User: The target is the NodB homology domain-containing protein from Cyanophyceae.
Target sequence: MKSIKRTPQQQLVIRLARLFPEALFYKETSNKVVALTIDDVPTPNEANDESTQLILEAIAVHNQSIASLSDRVRATFFIISNHLFDGTILLDRMVEQGHEIGNHGLADETTALLHPEVFAAQLSAAHRYISAKLHQPLRWYRPGRGLYNKTMLRCLQQLPGYVPRFALASMLPVDTFKPTDDSVFTAWYVAQHIFPGAILVLHGGNPERSKQTAQALPLILNELKQRNYRTVTLSELWDGVEITD
Starting binder sequence: MKKKQKNALEAIKEFFKELEEIKEEIKKLDLKDEDAKDVIKTYIMAYIFKLKFIILLLKIIFK

This is the structural model for those sequences.
């Protein structure tokens, strides 16, 4: 008799997905693929966004030795639009490297606690600001702190081109807490949440956190590669369309 | 390894502090508001992830 065993982490996420159908925690699949998502970029009040560049460089370094496009790591970056500045090339650089852009709202706050009119205005403004700088579809919204309500869902359902579900993750954002933000611990914790269709989450958004994320990434990406996982954009994961050479 | 156990214990202390903060945020919500009820449900979702995390940390401490 054959049995398919799911990890306890995967089982929890499957059960949460049933209780919260308006959110995405993972994609049901037998394929060894994950989406790596990185929140809170760019870093505010940093002239050249040097800390976000550390994160991008960590991924680029990993990819340098990978000839096959399908094996190269592609992440999804959730942007806080108030942290973008005019003339930034950040989004162009991310897209050029094969990454996807998502909407993380206008400001770094718990958006579910905003008055409905304020939220609707902020979501629309964030969408317009990011879209003006982007030549690819903007399809994903991730609410601050992962908290949401029905009014927010209604607003999301009215945005053209968006998947009408909140893009959450398969794991707790341990890299946002002392002392679990240590890069080695973070990498170990993320590794415990690798399963087919998982949505992994890390953060930028300040110099220290970005440095720790950049230090964790080589460990995480090597673990995924050793387990024969591909790291794809959230759209690639959700659509089930694989990149081919 | 010993550093990993120390970090796990410290994380548990910080996690309980965060649970108190979530409790205080929930107290501020108007339970007659349907959007507030939804927010409480998503706080519970976050709480479940954090409880699972504590269990993982306890395994580190007692292994």
């Amino acid at each position: 008799m054959k049995s398919i065993k799911r990890t306890p982490q995967q089982q929890l996420v499957i059960r949460l997905a049933r209780l919260f159908p308006e959110a995405l925690f993972y994609k049901e699949t037998s394929n060894k693929v994950v989406a790596l998502t990185i929140d809170d970029v760019p870093t505010p009040n940093e002239a050249n966004d040097e800390s976000t560049q550390l994160i991008l460089e960590a991924i680029a370094v990993h990819n340098q030795s990978i000839a096959s496009l399908s094996d190269r790591v592609r992440a999804t970056f959730f942007i806080i639009s108030n942290h973008l500045f005019d003339g930034t090339i950040l989004l162009d650089r991310m897209v050029e490297q094969g990454h996807e852009i998502g909407n993380h709202g206008l400001a770094d706050e718990t958006t579910a606690l905003l008055h409905p009119e304020v939220f609707a205005a902020q979501l629309s403004a964030a969408h317009r600001y990011i879209s003006a700088k982007l030549h690819q579809p903007l399809r994903w919204y991730r609410p601050g702190r992962g908290l949401y309500n029905k009014t927010m869902l209604r607003c999301l359902q009215q945005l053209p081109g968006y998947v009408p579900r909140f893009a959450l993750a398969s794991m707790l954002p341990v890299d946002t807490f002392k002392p679990t933000d240590d890069s080695v611990f973070t990498a170990w914790y993320v590794a415990q949440h690798i399963f087919p269709g998982a949505i992994l989450v890390l953060h930028g958004g300040n110099p220290e956190r970005s440095k720790q994320t950049a230090q964790a990434l080589p460990l995480i990406l090597n673990e995924l590669k050793q387990r024969n996982y591909r790291t794809v954009t959230l759209s690639e994961l959700w659509d089930g369309v694989e990149i081919t050479d | 390894m010993k550093k990993k156990q120390k970090n796990a214990l410290e994380a548990i202390k910080e996690f309980f502090k965060e649970l108190e903060e979530i409790k205080e945020e929930i107290k501020k919500l108007d339970l007659k508001d349907e959007d507030a009820k939804d927010v409480i449900k998503t706080y519970i979702m976050a709480y479940i992830f954090k409880l699972k995390f504590i269990i993982l940390l306890l395994k580190i401490i007692f292994k």
No laboratory measurements inform what follows; the structures and the binding effects are all computed predictions. The starting binder is the first parent. What happens when helix 2 of the binder takes Asp35Gln and Thr42Met together?

Advisor: This variant shows a large predicted loss, so the parent stays. In the parent, binder Asp35 packs on target Asn149 and hydrogen-bonds to both the side chain and the backbone of Thr151, while binder Thr42 packs on target Leu147 and Tyr148. With both changes, the model no longer settles on a pose, so there are no reliable new contacts to read. Losing the negative charge at 35 and adding bulk at 42 may each contribute, but the pair can't be separated.

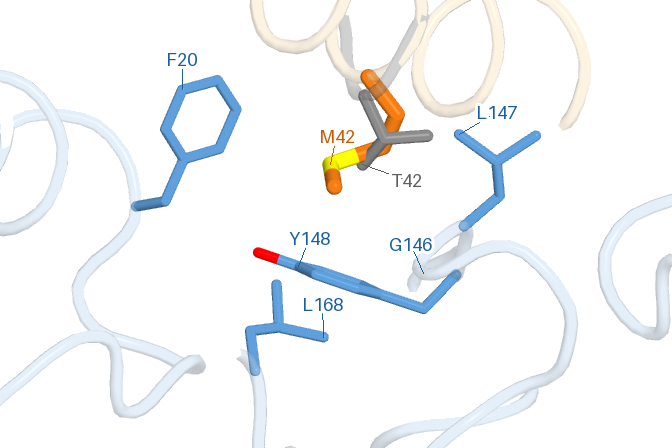
Thr42Met on the binder, old side chain gray and new one orange, near target Leu147 and Tyr148 in blue. Only one of the repeated predictions is pictured each time, with dashes for its possible hydrogen bonds; some don't hold up in repeat predictions, and the text doesn't count them.

User: Next, two more positions in helix 2: Ala46Gln and Leu56Glu.

Advisor: Together they are predicted to strengthen binding, and this variant becomes the new parent. Ala46 has no steady contact with the target; Gln46 packs on target Leu147, and its side chain hydrogen-bonds to the backbone of Arg145. Leu56 packs on target Trp188 and Tyr189, and Glu56 gives that up for a hydrogen bond to His193. A plausible reading is that longer, polar side chains find partners here that the old ones could not, though the contacts don't show which change matters more.

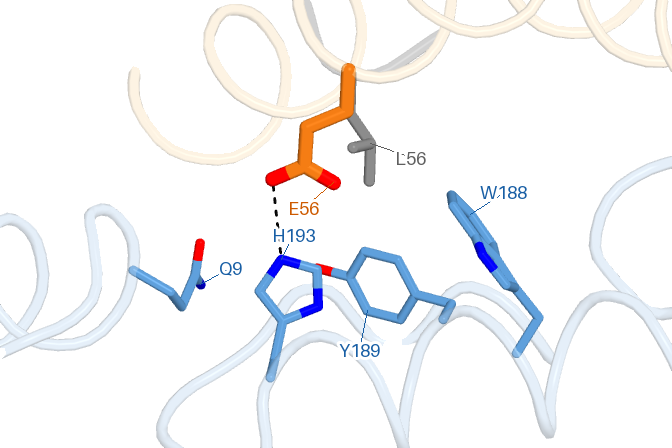
Leu56Glu on the binder, with target Trp188, Tyr189 and His193.

User: Now Val39Thr with Phe49Lys, both in helix 2. How does that compare with the new parent?

Advisor: Predicted binding stays about level, and the parent is kept. Val39 only grazes the target, whereas Thr39 hydrogen-bonds to target Asn149. Phe49 sits among target Leu12, Val13, Leu16, Phe25, Ser170 and Met171; Lys49 keeps only Leu16 from that group and adds Leu172. Elsewhere, binder Glu18 picks up a salt bridge with target Arg145. The new polar contacts may offset the lost greasy ones.

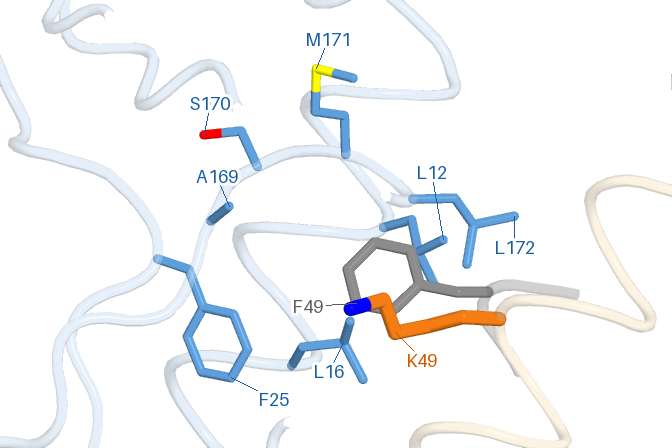
Phe49Lys on the binder, with target Leu16, Phe25, Met171 and Leu172.

User: Suppose Phe49Lys comes instead with Phe53Ser, also in helix 2, and Ala11Val in helix 1.

Advisor: That trio is predicted to weaken binding, so the parent holds. Lys49 again keeps Leu16, and its side chain hydrogen-bonds to the backbone of target Ala169. Phe53 packs on target Leu172, Val174, Thr180, Phe185 and Tyr189; Ser53 retains Leu172 and Tyr189 and adds a hydrogen bond to Tyr189. Val11 trades packing on target Pro179 for a light touch on Phe177. Removing two aromatic rings at once probably costs much nonpolar contact, but the share of each change is unknown.

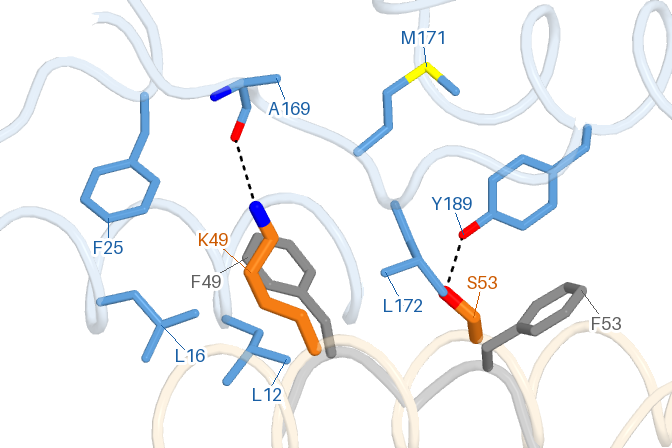
Phe49Lys and Phe53Ser on the binder, with target Leu16, Ala169, Leu172 and Tyr189.

User: What does the model make of Phe15Glu in helix 1 combined with Asp35Leu and Ile60Met in helix 2?

Advisor: It predicts a loss, and the parent remains. Phe15 packs on target Leu172 and Phe177, and Glu15 has no steady contact at all. Leu35 still packs on target Asn149 and Thr151 and gains Pro116, but both hydrogen bonds to Thr151 disappear. Met60 stays on target Trp188, as Ile60 does. The likely costs are a charge replacing an aromatic ring at 15 and a nonpolar side chain replacing an acid at 35.

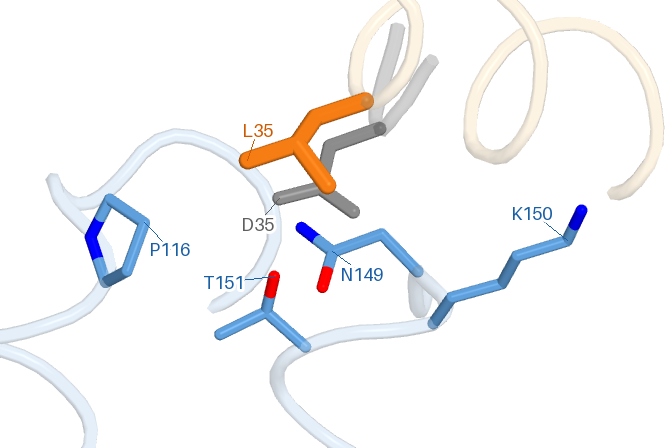
Asp35Leu on the binder, with target Pro116, Asn149 and Thr151.

User: Tyr43Phe removes a single hydroxyl group. Pair it with Phe49Lys: where does that land?

Advisor: It lands at a large predicted loss, and the parent is unchanged. Tyr43 packs on target Leu147, while Phe43 makes only faint contact there. Lys49 is left with Leu16 alone. Binder Gln46 also shifts its hydrogen bond from the backbone of target Arg145 to that of Gly146 and stops packing on Leu147. These shifts point the right way, but they don't explain why the drop is so large.

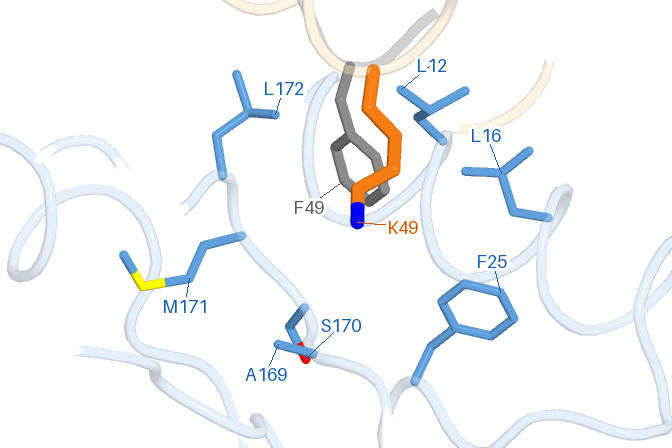
Phe49Lys on the binder, with target Leu12, Leu16, Phe25 and Met171.

User: Try Phe49Lys once more, this time with Glu56Leu, which restores the original residue at 56.

Advisor: This pair is predicted to destabilize the complex, and the parent stays in place. Leu56 recovers its packing on target Trp188 and Tyr189 but loses the hydrogen bond to His193. Lys49 touches Leu16 and Leu172, well short of what Phe49 covers. The nonpolar contact regained at 56 apparently doesn't make up for the rest, though the two effects remain entangled.

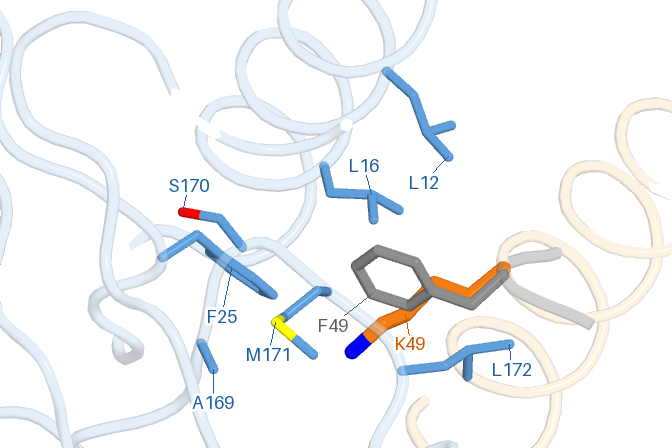
Phe49Lys on the binder, with target Leu16, Met171 and Leu172.

User: Tyr43Asp puts an acid near target Arg145. Add Lys50Arg, and what is the result?

Advisor: Predicted binding weakens, so the parent carries on. Asp43 does form a salt bridge with target Arg145 and still packs on Leu147. Arg50 keeps Lys50's packing on target Leu172. Meanwhile, binder Gln46 loses Leu147 and binder Phe49 loses Val13. One inference is that the new charge pair doesn't repay the loss of Tyr43's large aromatic side chain.

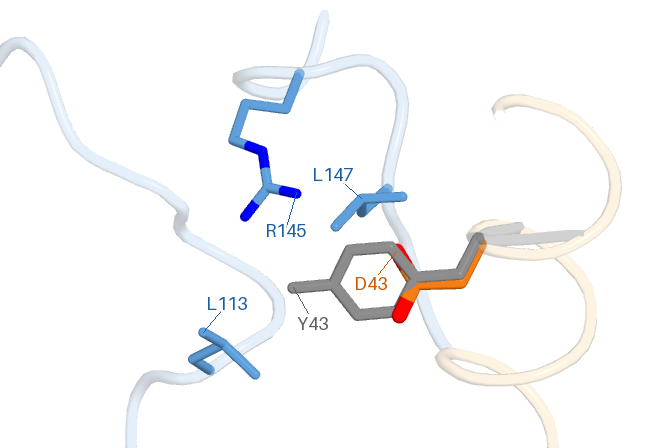
Tyr43Asp on the binder, with target Arg145 and Leu147.

User: Consider Asn7Met in helix 1, with Val39Thr and Phe53Ser in helix 2.

Advisor: The three together bring a predicted gain, and this variant becomes the parent. Asn7 barely reaches target Pro179, whereas Met7 packs on target Thr180, Asp182 and Phe185. Thr39 hydrogen-bonds to target Asn149. Ser53 gives up all of Phe53's packing and keeps a hydrogen bond to Tyr189. Binder Phe15 also gains target Val174. A long nonpolar side chain at 7 may compensate for the ring lost at 53, but no variant isolates any of the three.

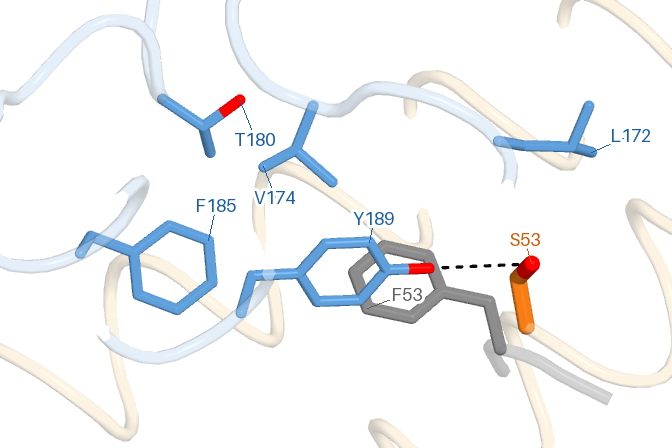
Phe53Ser on the binder, with target Leu172, Val174, Phe185 and Tyr189.

User: Against this new parent, how do Phe49Lys and Ile60Leu do?

Advisor: They make no real difference to predicted binding, and the parent is retained. Lys49 holds on to target Leu16 and Phe25, and its side chain hydrogen-bonds to the backbone of Ala169, but contact with Leu12, Val13, Ser170, Met171 and Leu172 goes. Leu60 remains on target Trp188 and adds Gln192. The hydrogen bond and the extra contact at 60 may balance the lost packing.

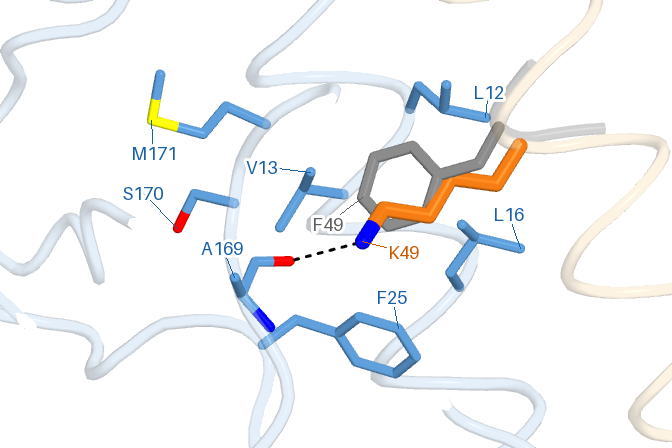
Phe49Lys on the binder, with target Leu16, Phe25, Ala169 and Met171.

User: Met45Trp enlarges a side chain in helix 2, and Phe15Ile trims one in helix 1. What does the pair do?

Advisor: It brings a large predicted loss; the parent survives. Trp45 keeps Met45's contacts with target Phe20, Phe25 and Leu168, adds Leu16, Gly146 and Leu172, and hydrogen-bonds through its side chain to the backbone of Gly146. Ile15 keeps target Phe177 but drops Leu172 and Val174. More contacts at 45 thus come with a worse prediction. The bulk of tryptophan may disturb its surroundings, since binder Phe49 loses Leu12, but the contacts don't settle the matter.

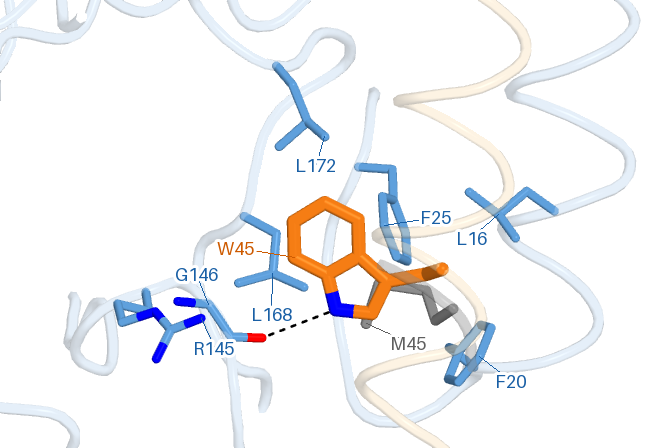
Met45Trp on the binder, with target Phe20, Phe25, Gly146 and Leu168.

User: Here are two changes in helix 1, Glu10Phe and Glu18Pro, plus Tyr43His in helix 2.

Advisor: The predicted loss is large, and the parent stays. Phe10 actually expands its contacts, from target Pro179 alone to Phe177, Pro179 and Thr180. His43 still packs on target Leu147 and adds a hydrogen bond to Arg145. Pro18, however, loses Glu18's packing on target Phe177 and has no steady contact. Proline tends to disrupt helices, so it is a reasonable suspect, though this variant can't prove it.

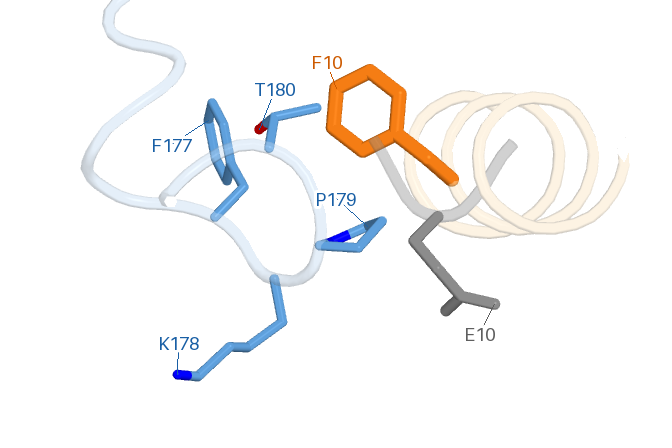
Glu10Phe on the binder, with target Phe177, Pro179 and Thr180.

User: And Met7Lys with Thr39Val, where 39 returns to its starting residue?

Advisor: Expect much weaker binding, according to the prediction; the parent is kept. Lys7 forms a salt bridge with target Asp182 but loses the packing on Thr180 and Phe185. Val39 packs on target Ala112 and gives up the hydrogen bond to Asn149. The inference is that a charge at 7 is a poor trade for nonpolar contact, although the change at 39 may share the blame.

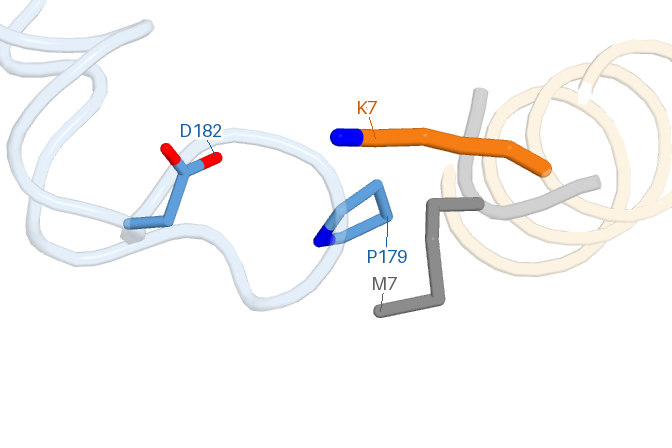
Met7Lys on the binder, with the old binder laid onto the new pose, near target Pro179 and Asp182.

User: What if helix 2 takes Asp35Glu, Tyr43Trp and Gln46His?

Advisor: Predicted binding hardly moves, and the parent remains. Glu35 still packs on target Asn149 and Thr151 and adds Pro116, but it exchanges the hydrogen bonds to Thr151 for one to Asn149. Trp43 stays on target Leu147. His46 keeps the side-chain hydrogen bond to the backbone of Gly146 and also packs on Gly146 and Leu147. Each replacement preserves the broad character of the old side chain: acidic, aromatic or polar.

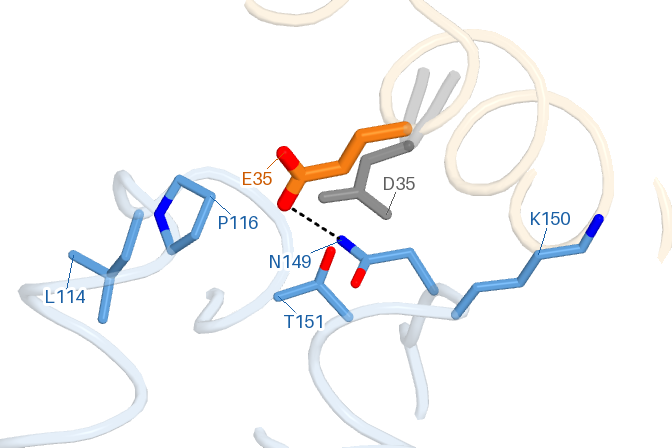
Asp35Glu on the binder, with target Pro116, Asn149 and Thr151.

User: Then Asp35Tyr, along with Phe15Ile and Ser53Asp?

Advisor: The result is a large predicted loss, leaving the parent as it was. Tyr35 abandons target Asn149 and Thr151, both packing and hydrogen bonds, and rests on Pro116. Ile15 again keeps only Phe177. Asp53 maintains Ser53's hydrogen bond to target Tyr189. Losing the acid at 35 and the ring at 15 are the likelier causes, but they occur together.

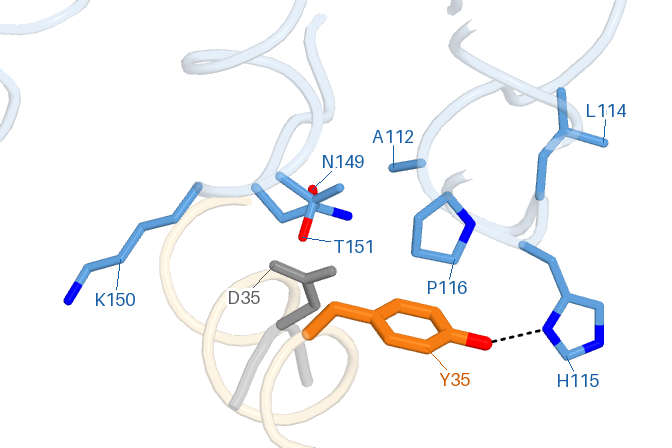
Asp35Tyr on the binder, with target Pro116, Asn149 and Thr151.

User: Phe49Tyr keeps the ring at 49. Combine it with Ile48Lys next door.

Advisor: This variant is predicted to bind about as well as the parent, which is kept. Tyr49 still packs on target Leu12, Leu16, Phe25, Met171 and Leu172, and its side chain hydrogen-bonds to the backbone of Ala169, Ser170 and Met171. Ile48 only skims target Leu12, and Lys48 has no steady contact, so little is at stake there. An aromatic ring at 49 seems to preserve most of the packing.

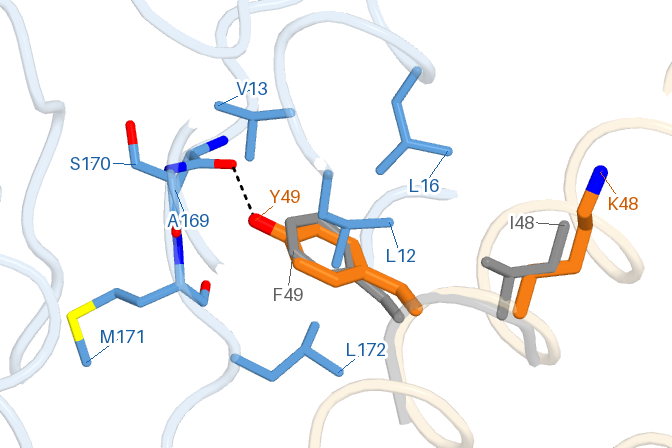
Phe49Tyr and Ile48Lys on the binder, with target Leu16, Ser170, Met171 and Leu172.

User: How about Glu34Leu and Lys41Tyr, again in helix 2?

Advisor: The prediction is nearly flat, and the parent stays. Position 34 has no steady target contact before or after. Lys41 packs on target Phe20, and Tyr41 merely brushes it. In helix 1, binder Glu18 swaps target Phe177 for a salt bridge with Arg145, while Met7 loses Thr180. Both changed positions seem to contribute little, which would fit the flat result.

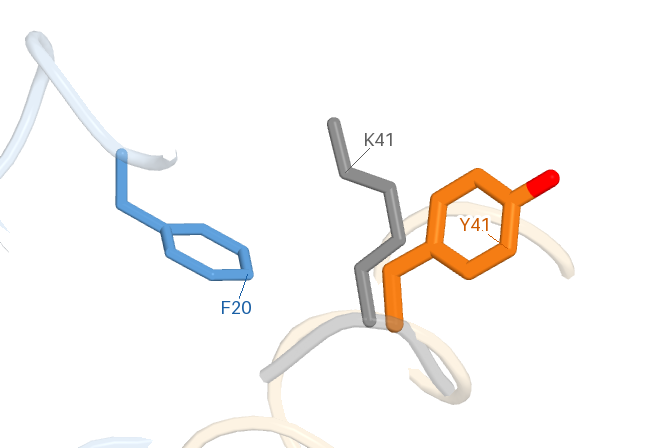
Lys41Tyr on the binder, with target Phe20.

User: Finally, Ala8Ser and Glu14Lys in helix 1, with Met45Ser in helix 2.

Advisor: These changes are predicted to weaken binding, and the parent stands. Ser45 keeps target Phe20 but loses Phe25 and Leu168. Ser8 grazes target Phe185 just as Ala8 does, and Lys14 still packs on Phe177. Binder Glu56 also loses a hydrogen bond to target Gln9. The small, polar serine at 45 probably leaves a nonpolar patch poorly covered, though the reversed charge at 14 could matter too.

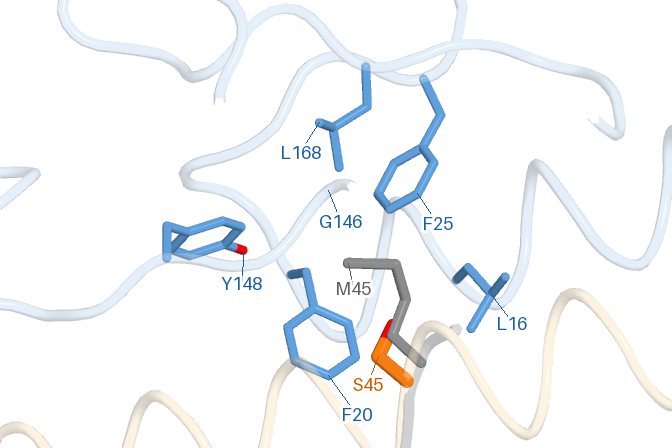
Met45Ser on the binder, with target Phe20, Phe25 and Leu168.

User: So which design finishes as the best, and how far is it from the start?

Advisor: The best is the parent that came from Asn7Met, Val39Thr and Phe53Ser, built on Ala46Gln and Leu56Glu. Its predicted improvement over the starting binder is large.
Final binder sequence: MKKKQKMALEAIKEFFKELEEIKEEIKKLDLKDEDAKDTIKTYIMQYIFKLKSIIELLKIIFK

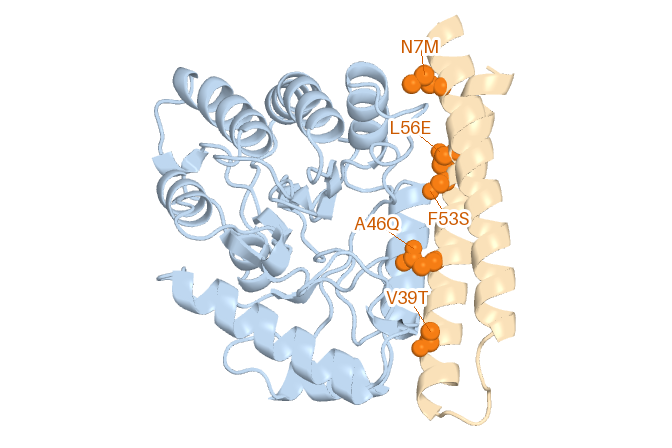
The whole final complex, target pale blue and binder pale orange, with the side chains that differ from the start as orange spheres.

User: What, then, does this target want from a binder?

Advisor: The predictions favor a nonpolar core with polar contacts around it. At binder position 49, an aromatic side chain suits the pocket lined by target Leu12, Leu16, Phe25, Met171 and Leu172: Phe and Tyr score alike, while Lys never helps and ranges from neutral to much worse, always alongside other changes. Met45 suits target Phe20, Phe25 and Leu168; the variants with Trp or Ser there both lose. Phe15 and Met7 are best kept large and nonpolar, since Glu or Ile at 15 and Lys at 7 appear only in losing combinations.

Position 35 favors an acid facing target Asn149 and Thr151. Glu is tolerated, whereas Gln, Leu and Tyr all appear in variants that lose. At 43, a large aromatic that packs on target Leu147 looks safest: Trp is tolerated, but Phe, Asp and His come with losses. Polar side chains fit at 39, near Asn149; at 46, near the backbone of Arg145 and Gly146; and at 53, beside Tyr189, although Phe53Ser appears in both a losing and a winning set. Glu56 also belongs to the best design.

Avoid giving up packing in the core for a single new charge or hydrogen bond, and be wary of proline within helix 1. Because every variant combines changes, these are leanings rather than proofs, and extra contacts alone do not guarantee a better prediction.